Side-chain edits in a minibinder against a bacterial methyltransferase domain-containing protein

The target is a bacterial methyltransferase domain-containing protein.

Target sequence: MFFKCSICDEKLKRGYKTLACENNHTFDIAKEGYSNLILGHKKSKYDKKLFIARRELNDSSNLYSILISKIIEIIKKYEIKTKNNVIDVGTGEGYILNEISKTFLGENEFLGIDIAKEGVKKAAKSYKNINWLVADLADIPVMNGNVDFLINVLSPSNYDEFKRVLDKEGKLIKIIPNSDYLKEIRNIVFSNHKNKDYDNSDVIDLFEANFNKIEMIDISYKVKLNKEELNKLLDMTPLTWNLSNVEKEGIIKKNLSEITMSFKVLVGGFKTS

Starting binder sequence: DWRERFKNYDFSYLIFLLLAMLNARGGGDDDESIRDFVDFLQDVKFNPGDPDLRRYLVELVRRRLR

Modelled complex:
């Protein structure tokens, strides 16, 4: 997989502790092992707190285990090469991509990208056998046609950039929430509401305008969380992180036994005609 | 036109979060409340300070509230 310079669009080459293009644009490789390809960014403390809670919950629970297994199954179903280039766009703190990578030991290459520096830094610190870049979705740091599988989990998509980086036989694996995602928490928080119906129809229409929809798969499962894990979930999901400590304690006291994980998986390829 | 920048972007997860957060906080559907939630999510998930993206997300949320 050839990385692209965010300044001039030429190939990046790995040098001593730097990535550099032929036009002498250089990007430091941090001690943690990531590079930041974005110019003029700001940090947010919310990013750090969210990613800490997310990692702790992932390490202690099986919250994403069924979703990860489905993604692995899809990659195995559609792989046609012995060496596949896999990118996770919106990788966060990198847990999901790292779990996927464990199944595909050997010559496959993995890249995680996110705009959130604190997530990418945490990923690079934890997971040394994967490439980690801080990058903007508007300018994915990969040369044209270099990606065999593009994974996008609960994160914004740029279909023009996805088409640019995907190989002609490459696959997009996009995950979006279903309407009942985290319904137990949402039912407590949304006692009165005007906008009850989240609907995926517009998302599916835009996906089909850009890609051939090869598969559309619904996944629904429940995960048992203890109180400590539920507290981490409330800290890591944007749905609840603005709640006061009193409000979060009120949710925890409800003794929720299970949390609903509910996703739609869209597998896309290039339109052939 | 700034809308053309985003025509092939999918923000469905962020719209899911914005609608949920508007309902969760008991916030109104007025322009100030929508802008506050968009600014909050921009600080977390987006290039902060992109005014075209901010306008676009506010417009998408308002379409869902109608």
């Amino acid at each position: 997989m050839f990385f692209k310079c965010s300044i001039c669009d030429e190939k990046l080459k790995r040098g001593y502790k730097t990535l550099a293009c032929e036009n002498n644009h250089t990007f430091d490789i941090a001690k943690e092992g990531y590079s930041n390809l974005i110019l003029g960014h700001k940090k947010s403390k919310y990013d750090k707190k969210l990613f800490i809670a997310r990692r702790e919950l992932n390490d202690s629970s099986n919250l994403y285990s069924i979703l990860i297994s489905k993604i692995i199954e899809i990659i195995k179903k559609y792989e046609i090469k012995t060496k596949n280039n896999v990118i996770d766009v919106g990788t966060g703190e990198g847990y999901i991509l790292n779990e996927i990578s464990k199944t595909f030991l050997g010559e496959n290459e993995f890249l995680g990208i996110d705009i959130a520096k604190e997530g990418v830094k945490k990923a690079a610190k934890s997971y040394k056998n994967i490439n980690w870049l801080v990058a903007d979705l508007a300018d994915i740091p990969v040369m044209n046609g270099n990606v065999d599988f593009l994974i996008n989990v609960l994160s914004p998509s740029n279909y023009d950039e996805f088409k640019r980086v995907l190989d002609k036989e490459g696959k997009l694996i996009k995950i979006i929430p279903n309407s009942d995602y985290l319904k137990e928490i949402r039912n407590i928080v949304f006692s009165n509401h005007k906008n009850k119906d989240y609907d995926n129809s517009d998302v599916i229409d835009l996906f089909e305008a850009n890609f051939n929809k090869i598969e559309m798969i619904d996944i629904s499962y429940k995960v048992k969380l203890n109180k400590e894990e539920l507290n981490k979930l409330l800290d890591m999901t944007p749905l609840t992180w603005n709640l006061s400590n009193v409000e979060k304690e009120g949710i925890i006291k409800k003794n929720l036994s299970e949390i609903t994980m509910s996703f739609k998986v869209l597998v896309g390829g290039f339109k052939t005609s | 036109d700034w809308r053309e920048r985003f025509k092939n972007y999918d923000f469905s997860y962020l719209i899911f979060l914005l609608l949920a957060m508007l309902n969760a906080r008991g916030g109104g559907d007025d322009d100030e409340s929508i802008r506050d939630f968009v600014d909050f999510l921009q600080d977390v998930k987006f290039n902060p300070g992109d005014p075209d993206l901010r306008r676009y997300l506010v417009e998408l949320v308002r379409r869902r509230l109608r």

Every complex described here is a computed model, and every binding outcome is a prediction drawn from such models, not a measurement.

The first step makes the edit F16W in the binder's second helix, and predicted binding is unchanged. F16 lies against target P177, Y181, R186 and Y198. The larger tryptophan keeps most of these neighbours but exchanges P177 for target L239, apparently an even trade. The starting design remains the best design so far.

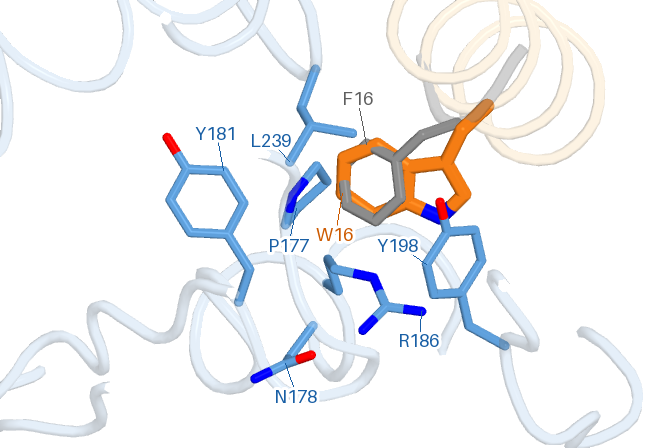
Binder edit F16W near target P177, Y181, R186, Y198 and L239, with the old side chain gray, the new one orange and target residues blue. Dashes in these pictures mark polar contacts in a single prediction; only those that persist from model to model count as bonds in the text.

Next, K45I in the third helix is paired with L65V in the fourth, leaving predicted binding about the same. Binder K45 holds its positive charge near target R54, whereas isoleucine is neutral and rests on target P156. Shortening binder L65 gives up its contact with target N195. A gain and a loss may cancel, or neither may matter much. Neither edit is kept.

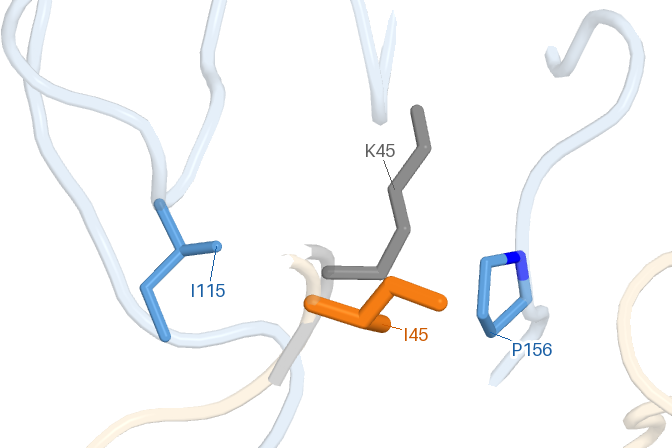
Binder edit K45I beside target I115 and P156.

With A24G and F46K together, predicted binding is greatly reduced. Binder A24, in the second helix, touches target V189 and F190, while F46, in the loop after the third helix, covers target P156. The variant cannot be placed reliably on the target, so its contacts are unknown. Glycine tends to weaken helices and lysine brings charge to a nonpolar contact, so either could be responsible. Both are dropped.

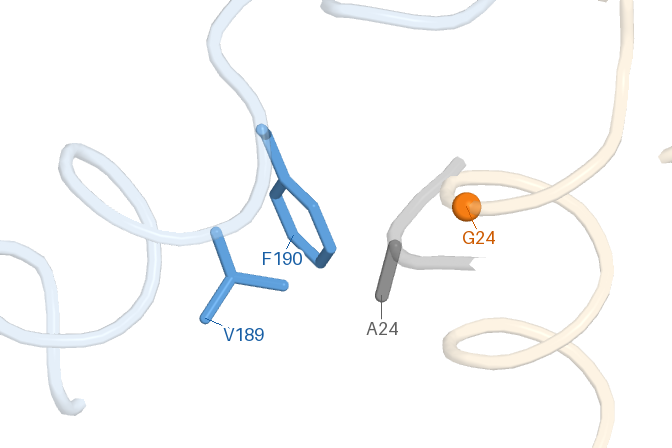
Binder edit A24G near target V189 and F190, with the variant laid onto the earlier design's pose.

The pair D10G and R64Y sharply reduces predicted binding. Binder D10, in the loop before the second helix, makes a backbone hydrogen bond with target S157, lies against Y159 and forms a salt bridge with K174. Binder R64 only grazes the target. Losing the aspartate's charge and loosening its loop seems the likelier cause, but the edits are not separated and the model gives no dependable arrangement. The pair is set aside.

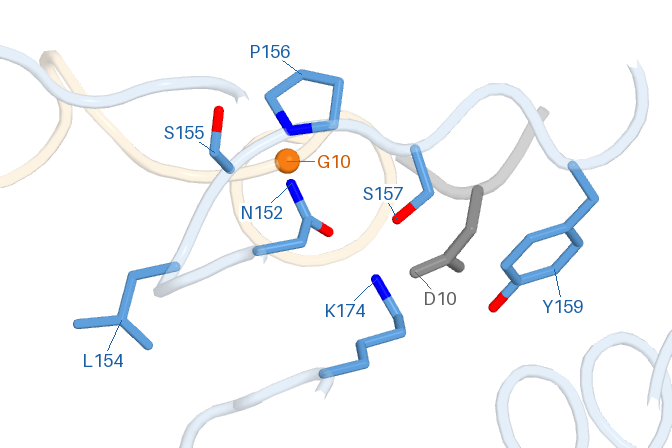
Binder edit D10G, superimposed on the earlier design's pose, near target S157, Y159 and K174.

A20D, alone in the second helix, improves predicted binding. The alanine touches only target F190. Aspartate keeps that contact, reaches target L239, forms a salt bridge with R186 and makes a hydrogen bond with N195. A site that looks nonpolar from the alanine's contacts thus has polar partners within reach, which probably repay the cost of drawing a charge out of water. D20 enters the best design so far.

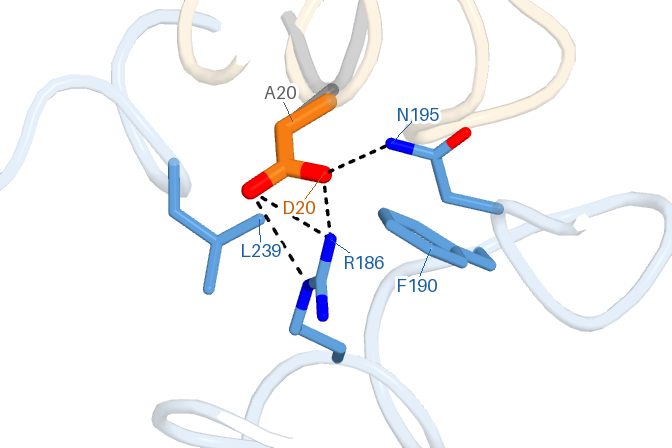
Binder edit A20D among target R186, F190, N195 and L239.

The next step, D43S in the third helix, reduces predicted binding. Binder D43 rests against target K45, while serine merely brushes target S44. Binder F37, L41 and F46 also lose contacts with target N242, P238 and L137, respectively, suggesting that in this design the aspartate helps seat the surrounding helix. D43 stays.

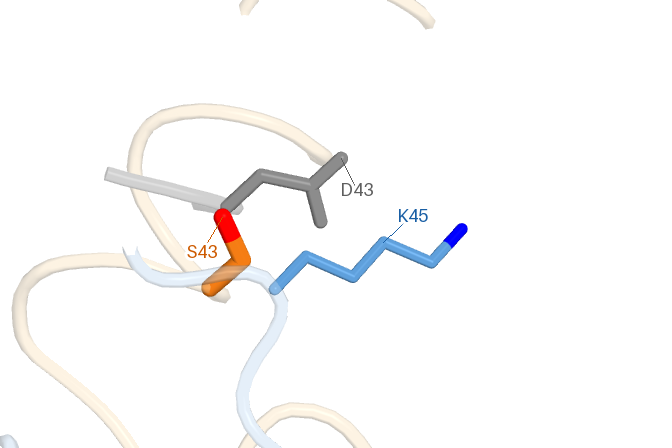
Binder edit D43S beside target K45.

When D10N is combined with F40L, predicted binding is greatly reduced. Asparagine has nearly the shape of aspartate but cannot form the salt bridge with target K174, and leucine removes the aromatic ring that meets target W241. No trustworthy complex emerges, and both edits are discarded. This second large loss involving binder D10 points to its charge, though again a companion edit could be to blame.

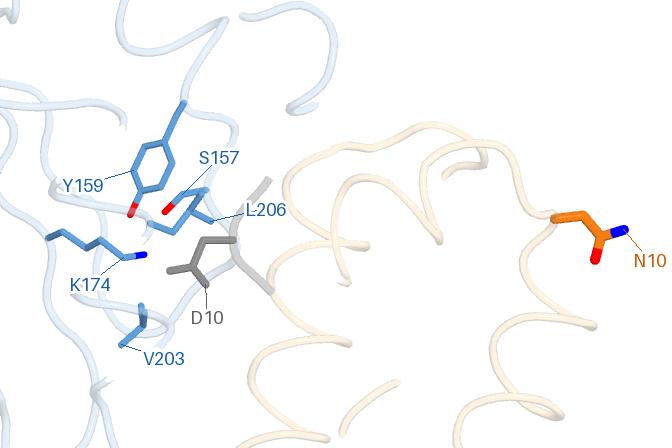
Binder edit D10N near target S157, Y159 and K174, with the variant overlaid on the earlier design's pose.

The single edit N47G reduces predicted binding by a wide margin. Binder N47 sits in the loop after the third helix and touches target I115. The variant's placement is uncertain, and so modest a contact hardly explains the loss. Added flexibility in this version of the loop is one possibility. N47 is retained.

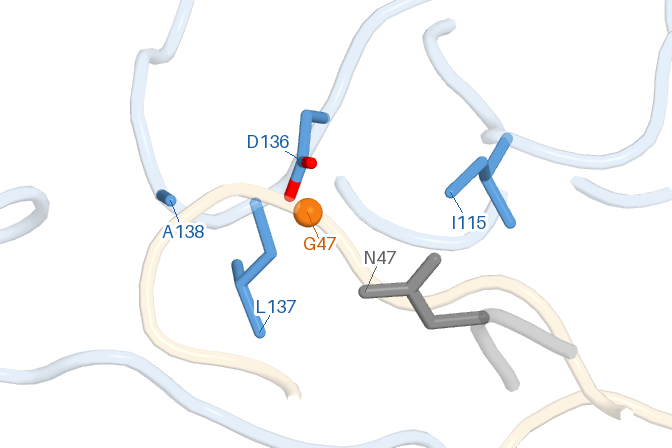
Binder edit N47G, laid onto the earlier design's pose, near target I115, D136, L137 and A138.

With K45Y, predicted binding is improved. In the best design so far, binder K45 touches target P238 and makes a backbone hydrogen bond with target Y46, but still lies near the like charge of R54. Tyrosine sheds that charge and settles on target P156. Isoleucine does both without benefit in the earlier step, so the ring may fit better, or the accompanying L65V may mask a gain there. Y45 is carried forward.

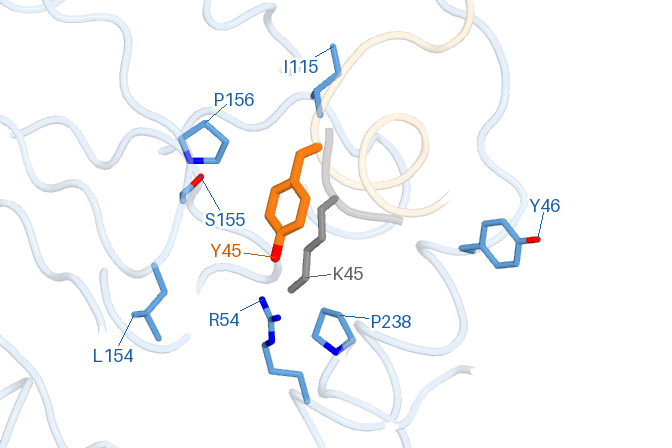
Binder edit K45Y with target Y46, R54, P156 and P238.

F16M and F46D together reduce predicted binding. Methionine preserves the contacts with target P177, Y181 and Y198 but loses R186. Aspartate at binder position 46 gives up target P156 and approaches the negative charge of target D47. Poorer packing and repulsion are both plausible causes, and neither edit is kept.

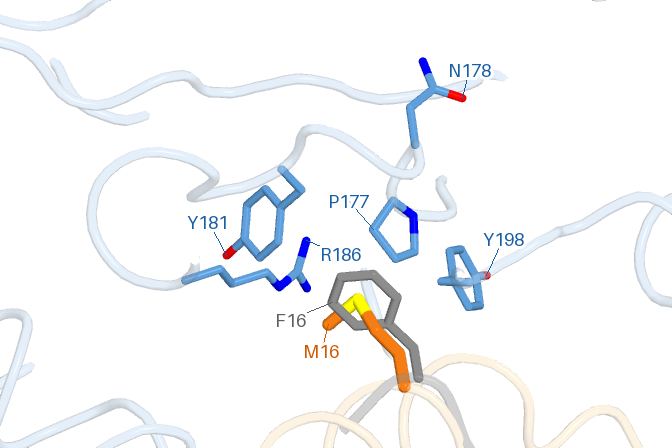
Binder edit F16M among target P177, Y181, R186 and Y198.

Combining F46L with R64A improves predicted binding. Leucine maintains the nonpolar contact with target P156, while alanine removes a salt bridge between binder R64 and target D202. Nearby, binder F40 and Y45 gain contact with target P238, and binder D43 forms a hydrogen bond to the backbone of target Y46. The third helix may be settling more closely, although neither edit can take the credit alone. Both join the best design so far.

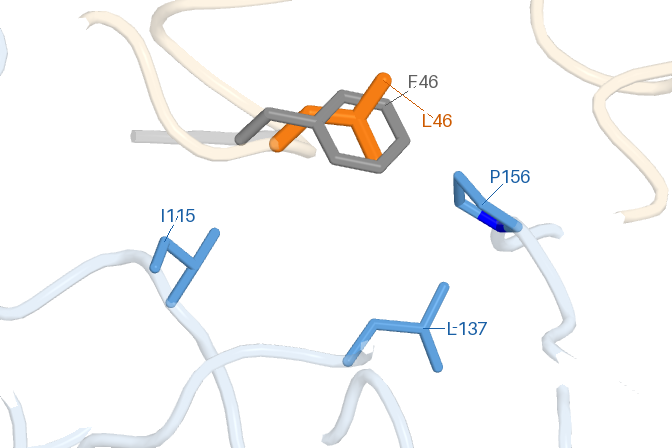
Binder edit F46L near target I115, L137 and P156.

N47G is now tried on this updated design, and predicted binding is essentially unchanged. Binder N47 here makes a hydrogen bond with target D136. Glycine loses it and only skims target I115, while binder P48 picks up target K42. The contacts do not explain the contrast with the earlier N47G step, but the cost of an edit evidently depends on the surrounding sequence. The edit is not adopted.

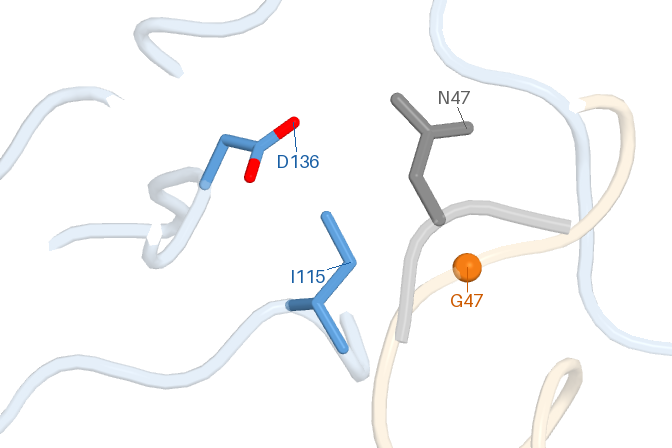
Binder edit N47G beside target I115 and D136.

The next step makes F40Q and V44Y, a turn apart on the third helix, and predicted binding is improved. Binder V44 makes only glancing contacts, whereas tyrosine reaches target L50, F51 and W241 and forms a hydrogen bond with R54. Glutamine gives up the contacts of binder F40 with target Y46 and P238, but stays on W241 and adds a hydrogen bond to N242. Both new side chains combine packing with a polar tip, which seems to suit this mixed surface. Their separate shares are unknown, and they are carried forward together.

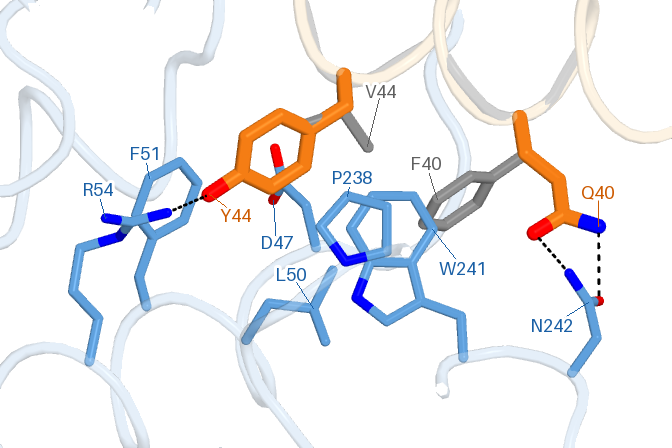
Binder edits V44Y and F40Q with target L50, F51, R54, W241 and N242.

D43Q makes no appreciable difference to predicted binding. Binder D43 now lies against target S44 and K45, with a hydrogen bond to the backbone of the latter. Glutamine has only faint contact with target S44 and Y46, so the aspartate's interactions appear dispensable at this stage. The best design so far stands.

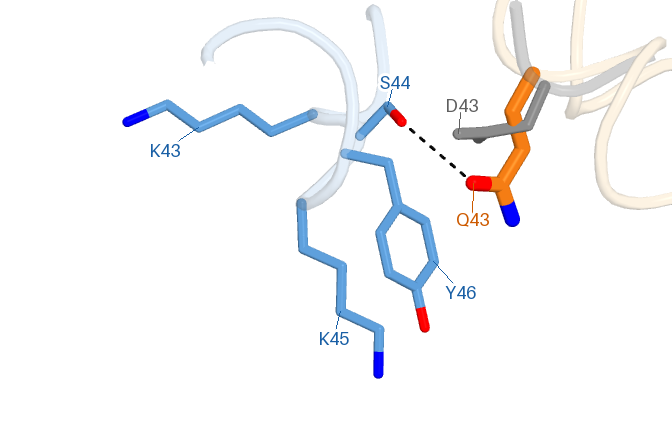
Binder edit D43Q near target K43, S44, K45 and Y46.

Repeating D43S on the present design leaves predicted binding unchanged. Serine scarcely reaches target K45, yet the earlier penalty is absent, as are the losses at neighbouring binder positions. The edits adopted since then may hold the third helix well enough without the aspartate. With nothing gained, D43 remains.

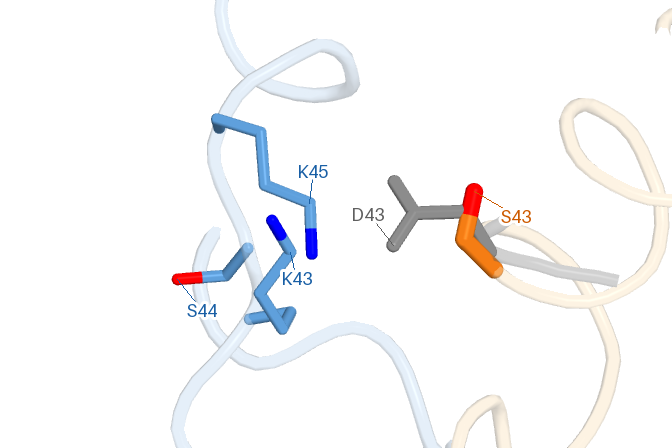
Binder edit D43S alongside target K43, S44 and K45.

After N23Y and L53Q, predicted binding is greatly reduced. Binder N23, in the second helix, touches target F190 and is hydrogen-bonded to the backbone and side chain of N195. Tyrosine keeps F190 and reaches target K194 but loses those bonds, and binder D20 and Q40 lose packing against target R186 and W241. Binder position 53, in the fourth helix, has no lasting target contact in either form, though a polar replacement for leucine could unsettle the binder's own fold. Both edits are rejected.

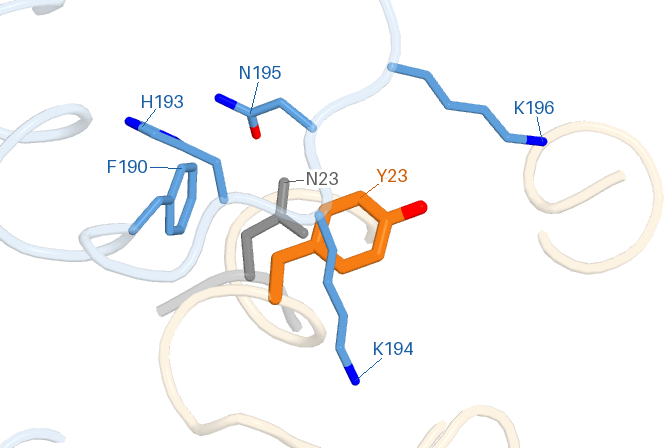
Binder edit N23Y near target F190, K194 and N195.

G27R, in the loop after the second helix, leaves predicted binding much as it is. The glycine lies at the fringe of target S191, H193 and N195, and arginine finds no steady partner, presumably facing solvent. It is not kept.

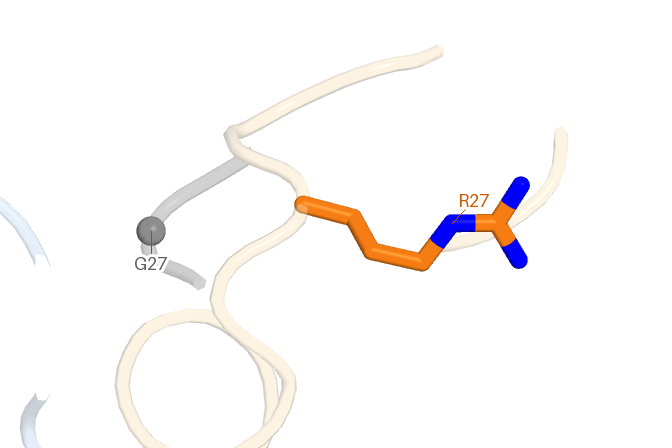
Binder edit G27R, with the old binder laid onto the new pose and no target residue close enough to be drawn.

L17D together with D43S reduces predicted binding. Binder position 17, in the second helix, touches target P238 as either leucine or aspartate. Serine at 43 touches target K45 but loses the backbone hydrogen bond. Because D43S alone is neutral in this design, L17D is the likely cause. Unlike binder D20, this aspartate meets a nonpolar surface with no evident partner for its charge. Neither edit is retained.

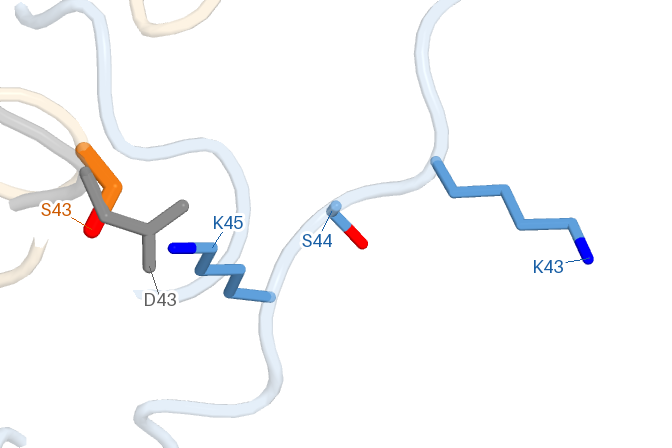
Binder edit D43S with target K43, S44 and K45.

The best design overall is the one produced by the F40Q and V44Y step. It carries A20D, F40Q, V44Y, K45Y, F46L and R64A. Its predicted binding is greatly improved over the start, and its interface is modelled with confidence.

Final binder sequence: DWRERFKNYDFSYLIFLLLDMLNARGGGDDDESIRDFVDQLQDYYLNPGDPDLRRYLVELVRRALR

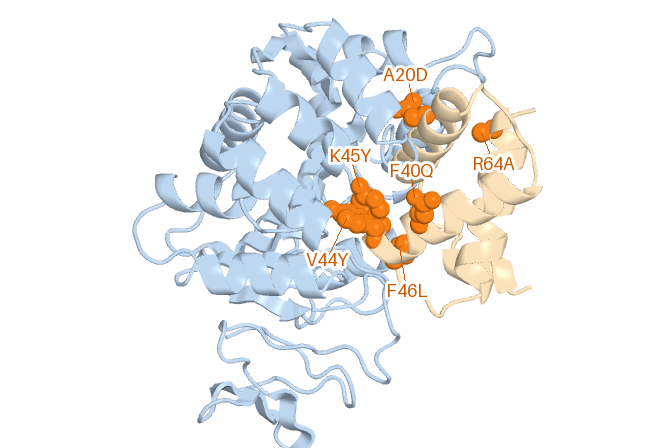
The whole final complex, with the target pale blue, the binder pale orange and the side chains that differ from the start as orange spheres.

The predictions favor a binder whose loop at positions 8 to 10 pairs backbone to backbone with target S157 and Y159, with aspartate at 10 facing target K174. Along the second helix, they favor an aromatic residue at 16 against target Y181 and Y198, a nonpolar one at 17 on P238, and aspartate at 20 beside R186. Asparagine at 23, bonded to target N195, and alanine at 24 appear worth keeping. Around the third helix, they favor glutamine at 40 with tyrosine at 44 near target W241, and tyrosine at 45 with leucine at 46 on target P156. Only the gains at 20 and 45 come from single edits, so the other preferences are less certain.

The predictions disfavor unpartnered charge on the target's prolines, like charges near target R54 or D47, and variants that remove the charge at binder position 10 or the hydrogen bonds at 23. Binder D43 and N47 matter in an earlier design but tolerate replacement in later ones, so an edit at either position needs to be judged afresh whenever its neighbours change.